# Side-chain swaps in a minibinder against a SinR family protein

The target is a bacterial SinR family protein.

Target sequence: MKKRFVVCYSDNIPKEKEMHFIQFIKDNKLGWWHWISNMWLLVDSSGQMTASILRDKICKLYSENRVMVIELDGDRDTWAGFGPTQPKNMFDWIKQNWGKD

Starting binder: STKIEFLDYKLKKKSKKSESDILILFLKDEDGNKATLTLYEKDGKVKSKISNPKLVLSDDDLEFYKGLYDMFGDKGYGGLPN

Structure prediction before any mutation:
């Protein structure tokens, strides 16, 4: 079952620590969206990821951060955003990957 | 299935000398081989070149790193590695 997470934190993670989070995303084969510096949208097709695991990972990388992770069920969620459509469209990934299968 | 470690990156912004942004990734494999993976855009597609062929990237690895090109390019961040 596909899981959807919003990850938010209060402070930008330093470059060296962010590279570790990117590595974690790769190792867990997560889909990802990162157009806002302190926010990620993540998709887990395996169904094994949890909000607690994601929170713990961010806290381990930068312990002074304030972190919130929300899992969405994908049925009746709506979204709205404002941002660029050129040269890359901020919303194309969300339209293609964020919704229910 | 060789684990690749992401060590660092450098971004060179589009200029008169470069037709696209250039993202350089510094990588290491489990055997200690190090390489730079250079990512750039040509004809609307992200292209890649590796400095050390002893460091072998799977198709999945390469697709993931190509997704990072958009994220670090200031123009658009995101991709879906699957």
């Amino acid at each position: 079952m596909k899981k959807r997470f919003v990850v938010c934190y209060s402070d930008n993670i330093p470059k060296e620590k962010e590279m570790h989070f990117i590595q974690f995303i790769k190792d867990n084969k997560l889909g990802w969206w990162h157009w806002i510096s302190n926010m990620w949208l993540l998709v887990d097709s395996s169904g094994q990821m949890t909000a607690s695991i994601l929170r713990d990972k961010i806290c381990k990388l930068y312990s002074e951060n304030r972190v919130m992770v929300i899992e969405l069920d994908g049925d009746r969620d709506t979204w709205a955003g404002f941002g660029p459509t050129q040269p890359k469209n901020m919303f194309d990934w969300i339209k293609q990957n964020w919704g229910k299968d | 299935s060789t684990k690749i470690e992401f060590l660092d990156y450098k971004l060179k912004k589009k200029s008169k000398k470069s037709e696209s942004d250039i993202l350089i990734l510094f990588l290491k494999d489990e055997d200690g081989n190090k390489a730079t993976l250079t990512l750039y855009e040509k004809d609307g597609k992200v292209k890649s070149k590796i400095s050390n062929p002893k460091l072998v990237l799977s198709d999945d690895d390469l697709e993931f790193y190509k997704g990072l090109y958009d994220m670090f390019g200031d123009k658009g961040y995101g991709g879906l590695p699957n």

Every structure and outcome here comes from computation, and none has been measured in an assay.

## M71D

Is M71D expected to increase the binder's affinity for the target?

Result: Yes, a large increase is expected. On the binder's helix, M71 rests against target I22, W32, H34 and W40. Aspartate instead forms a salt bridge with target K15 and a hydrogen bond to H34, which apparently outweigh the nearby negative charge of target E18. This candidate becomes the reference, the best design so far and the base for further swaps.

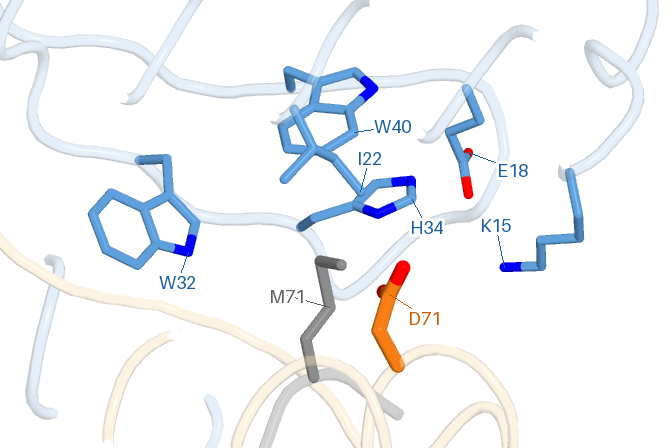
M71D, with the old side chain gray, the new one orange, and target K15, E18, I22, W32, H34 and W40 blue. Here and below, any dashes link polar atoms that lie close in one sampled model; only those that persist from model to model count as bonds in the text.

## L25R/K75E

Does L25R/K75E raise, lower or preserve binding?

Result: It sharply lowers predicted binding. Binder L25, on the second strand, only grazes target M19, as loop residue K75 does target W35 and K88. The candidate cannot be placed reliably on the target, so contacts cannot assign blame.

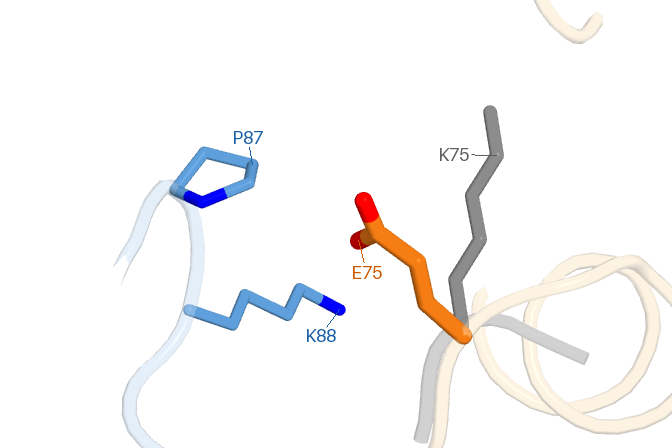
K75E near target P87 and K88.

## F6Y/D71Q

Would F6Y/D71Q outcompete the reference?

Result: No, it is predicted to lose badly. On the binder's first strand, Y6 keeps the contacts F6 makes with target M19 and Q23. Q71 still hydrogen-bonds to target H34 but, being neutral, gives up the salt bridge to K15. That is a plausible cause, though neither swap is isolated.

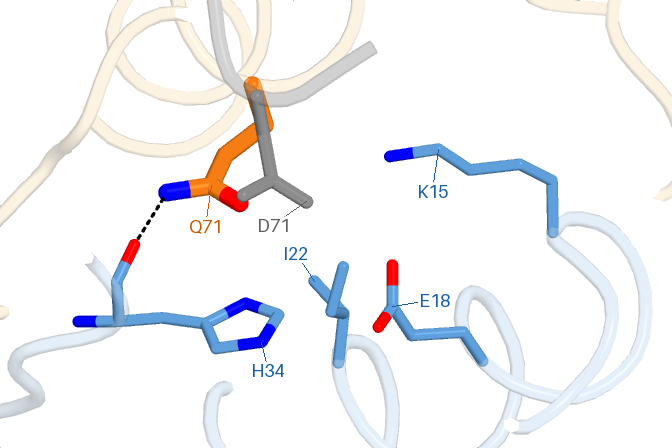
D71Q among target K15, E18, I22 and H34.

## Y77S

Is Y77S expected to increase affinity?

Result: No, a large decrease is expected. On the binder's fifth strand, Y77 leans on target W32 and pairs its backbone with H34. Serine touches target W33 and W93 instead, while binder L68 and F72 lose contact with target M19. The cost may lie in this wider rearrangement.

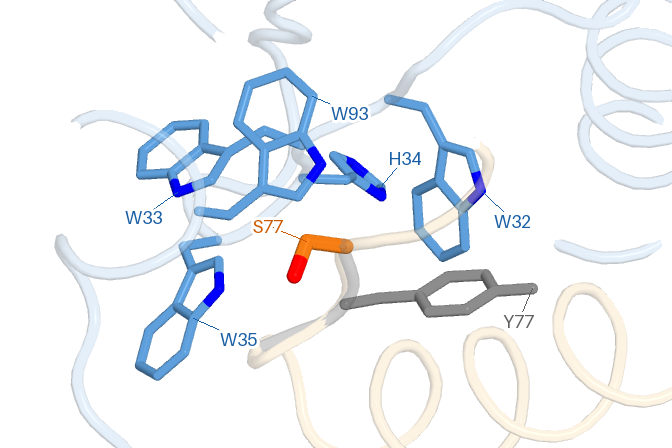
Y77S beside target W32, W33, H34, W35 and W93.

## G79L

Does G79L strengthen, weaken or preserve binding?

Result: It greatly weakens predicted binding. The backbone of G79, in a binder loop, hydrogen-bonds to target W32 and W93. Leucine merely brushes them, and the salt bridge from binder D71 to target K15 disappears. Glycine probably allows a closer approach.

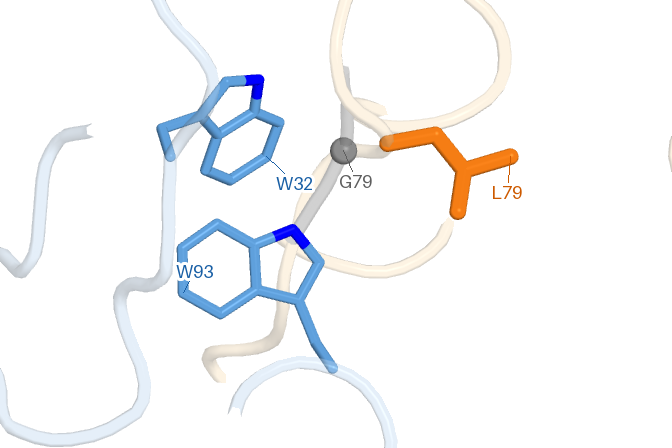
G79L next to target W32 and W93.

## L68F

Would L68F outcompete the reference?

Result: No, it is predicted to fall far behind. Leucine and phenylalanine at this binder helix position both contact target M19 and I22, so the contacts do not explain the loss. The ring may be too bulky.

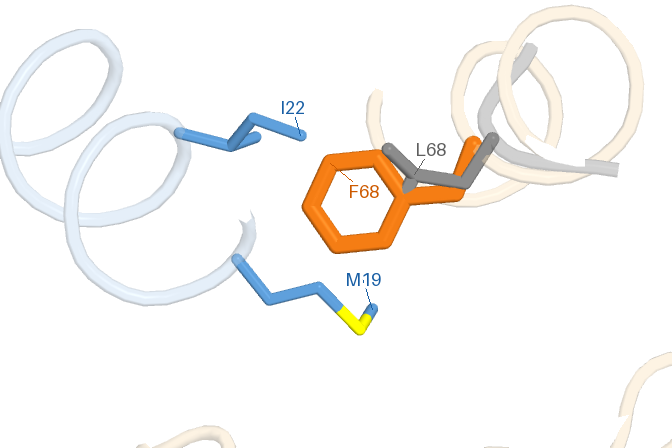
L68F against target M19 and I22.

## D71T/K75L

Should we expect higher affinity from D71T/K75L?

Result: No, a steep drop is expected. Binder T71 hydrogen-bonds to target W32 and L75 reaches target P87, but aspartate's links to target K15 and H34 vanish. Losing the charge is again a suspect, although the swaps cannot be separated.

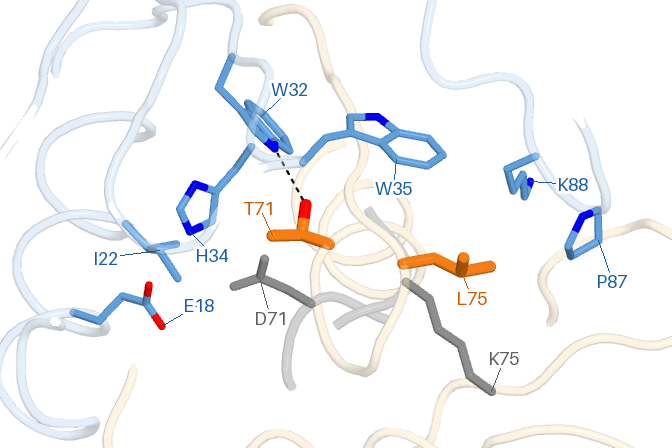
D71T/K75L with target E18, I22, W32, H34, W35, P87 and K88.

## F6Y/Y77S

Does F6Y/Y77S raise, lower or preserve binding?

Result: It raises predicted binding. Binder Y6 retains target M19 and Q23, while S77 again moves to target W33 and W93. Binder Y9, Y65 and D70 gain packing against target M19, K26 and K88 respectively, though binder G79 loses its hydrogen bonds.

Y77S alone fares poorly, so F6Y makes the difference alongside serine, perhaps because binder L68 and F72 now stay on target M19. Both swaps join M71D in the reference.

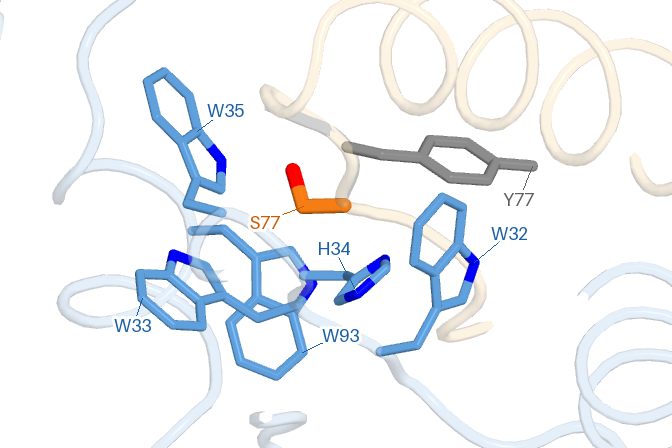
Y77S, from the paired swap, with target W32, W33, H34, W35 and W93.

## E5F/L68F

Would E5F/L68F outcompete the reference?

Result: No, a heavy loss is predicted. Binder E5, on the first strand, skims target Q23, while L68 sits against target M19 and I22. No dependable bound arrangement emerges for the candidate. L68F has already hurt on its own, and the share due to E5F is unknown.

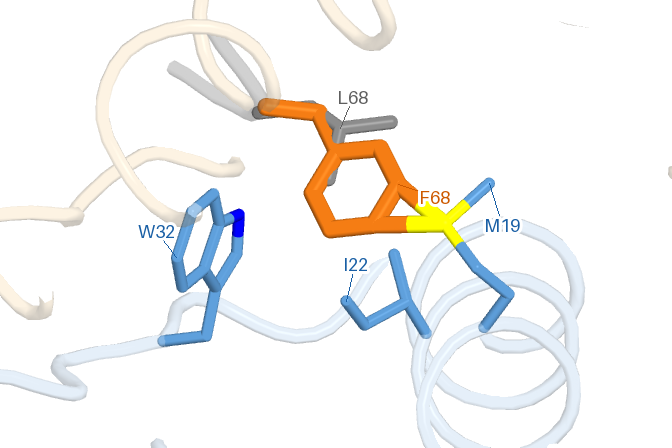
L68F near target M19, I22 and W32.

## L68V

Is L68V expected to increase affinity?

Result: Yes, an increase is expected. Valine keeps target M19 and releases I22. Meanwhile, binder F64 gains target I25, and the backbone of binder I4 hydrogen-bonds to target Q23. A smaller side chain may let the helix settle more comfortably. The reference now includes V68.

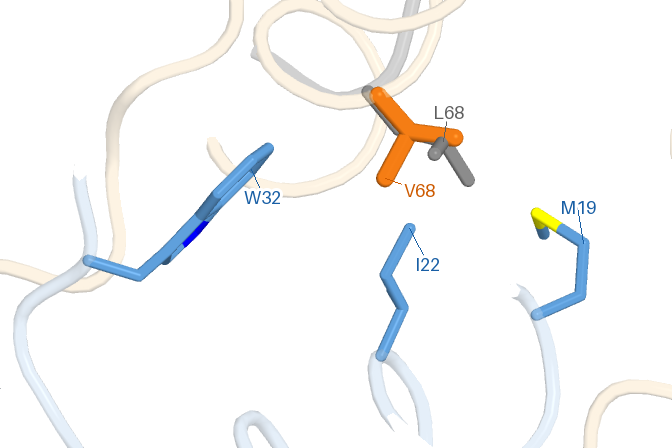
L68V facing target M19, I22 and W32.

## G76V

Does G76V raise, lower or preserve binding?

Result: It lowers predicted binding substantially. G76, on the binder's fifth strand, pairs backbone to backbone with target H34. Valine trades that bond for contact with target W35, and binder S77 loses target W33 and W93. The branched side chain probably displaces the strand.

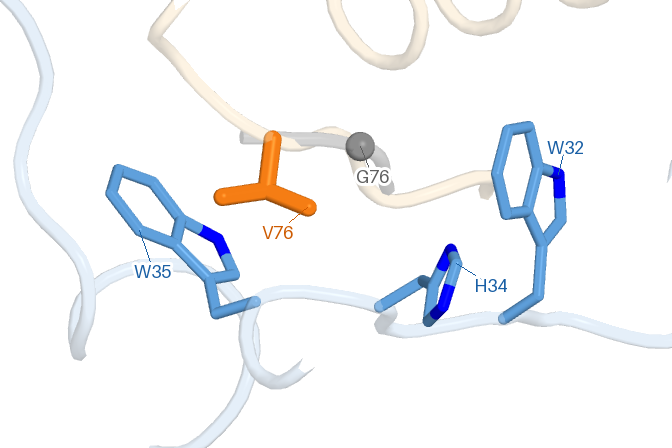
G76V beside target W32, H34 and W35.

## S77Y

Would S77Y outcompete the reference?

Result: No, it is predicted to lose by a wide margin. Tyrosine recovers target W32 and H34, and binder G79 regains its hydrogen bonds. However, serine's contacts with target W33 and W93 go, as does binder F64's with target I25. With Y6 and V68 in the binder, the earlier preference is reversed, suggesting that position 77 depends on context.

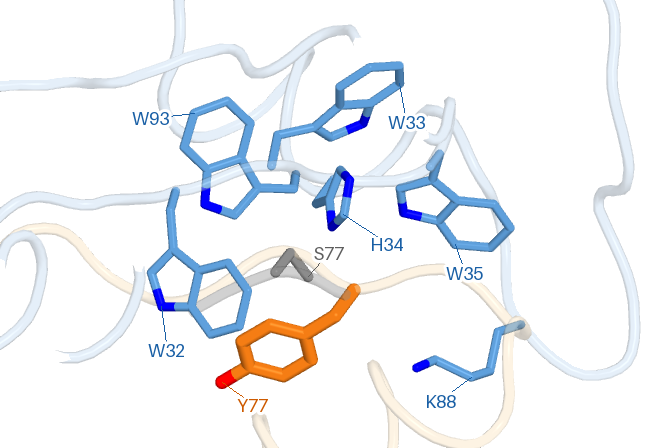
S77Y among target W32, W33, H34, W35, K88 and W93.

## L25R

Is L25R expected to improve affinity?

Result: No, a large decrease is expected. Binder L25 hardly reaches target M19, yet arginine alone leaves the complex without a trustworthy structure. Interface contacts do not explain this, but the charge might disturb the binder's own packing.

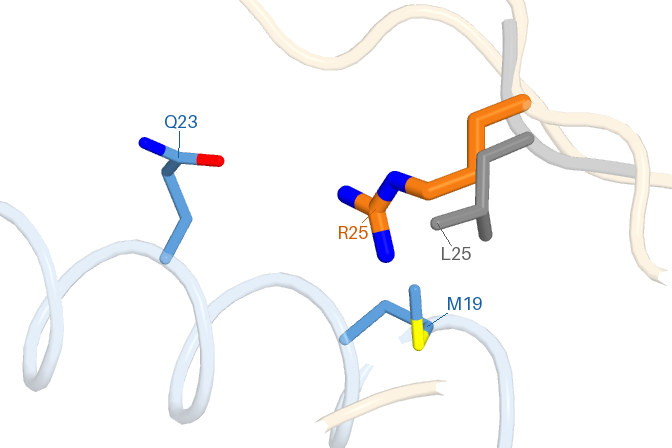
L25R near target M19 and Q23.

## F72D

Does F72D strengthen, weaken or preserve binding?

Result: It severely weakens predicted binding. F72, on the binder's helix, lies against target K15 and M19. Aspartate scarcely meets K15 and forms no salt bridge. Unlike neighboring position 71, this site seems to need nonpolar bulk.

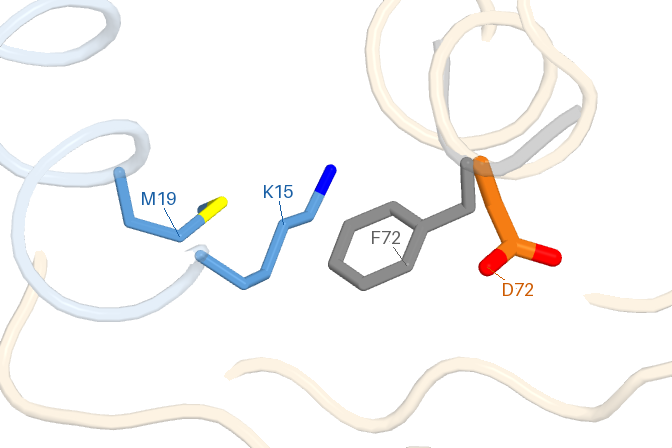
F72D beside target K15 and M19.

## L80H

Would L80H outcompete the reference?

Result: Plausibly not, as the predictions look evenly matched. Binder loop residue L80 touches target G31 and N97, whereas histidine finds no lasting partner. New contacts from binder P81 and N82 to target V43 and S45 may compensate. The reference keeps leucine.

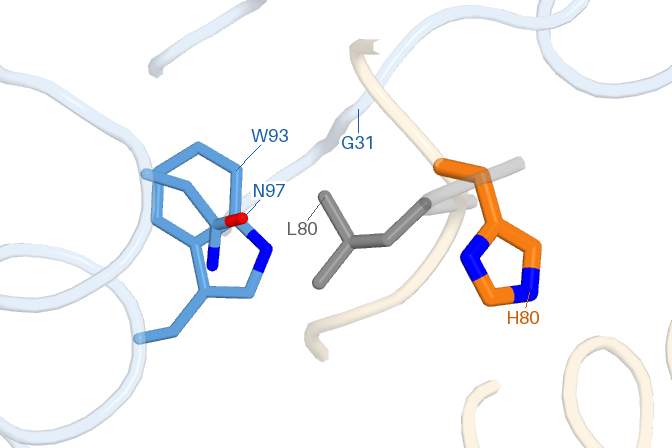
L80H near target G31, W93 and N97.

## V68F

Is V68F expected to increase affinity?

Result: No, a large decrease is expected. Phenylalanine touches target I22 as well as M19, and binder Y6 gains packing on target Q23. These additions do not explain the drop, but valine beating leucine and leucine beating phenylalanine suggests that space is limited.

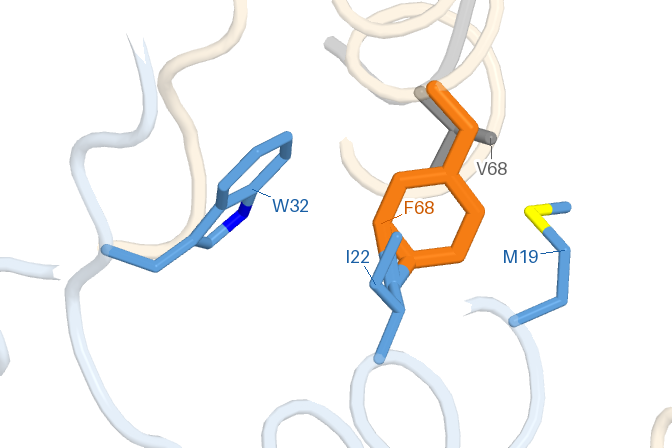
V68F against target M19, I22 and W32.

## The resulting design

The best design carries F6Y/L68V/M71D/Y77S. It is predicted to bind far better than the starting binder, with a confidently modelled interface.

Final sequence: STKIEYLDYKLKKKSKKSESDILILFLKDEDGNKATLTLYEKDGKVKSKISNPKLVLSDDDLEFYKGVYDDFGDKGSGGLPN

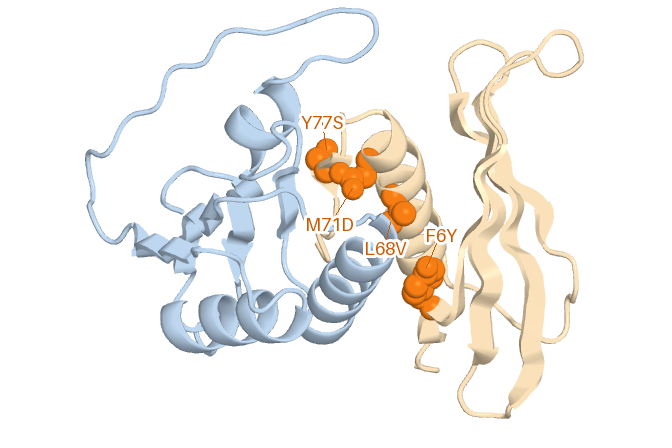
The final complex, with the target pale blue, the binder pale orange and the changed side chains as orange spheres.

## What this target wants

Against the target helix running through K15, M19, I22 and K26, the predictions favor aromatic binder residues Y6, Y9, F64, Y65 and F72, with a compact valine at 68. They also favor aspartate at binder position 71, where it reaches target K15 and H34. Binder D61 and D70 add salt bridges to target K26 and K88, though neither is varied here.

Along the target's tryptophan-rich strand, the predictions favor small binder residues. G76 and G78 pair with the backbone of target H34 and W32, and serine is preferred at 77 in the designs that carry Y6.

In the binder, the predictions argue against bulk at glycines 76 and 79, phenylalanine at 68, aspartate at 72 and arginine at 25. Position 80 appears more tolerant, at least of histidine.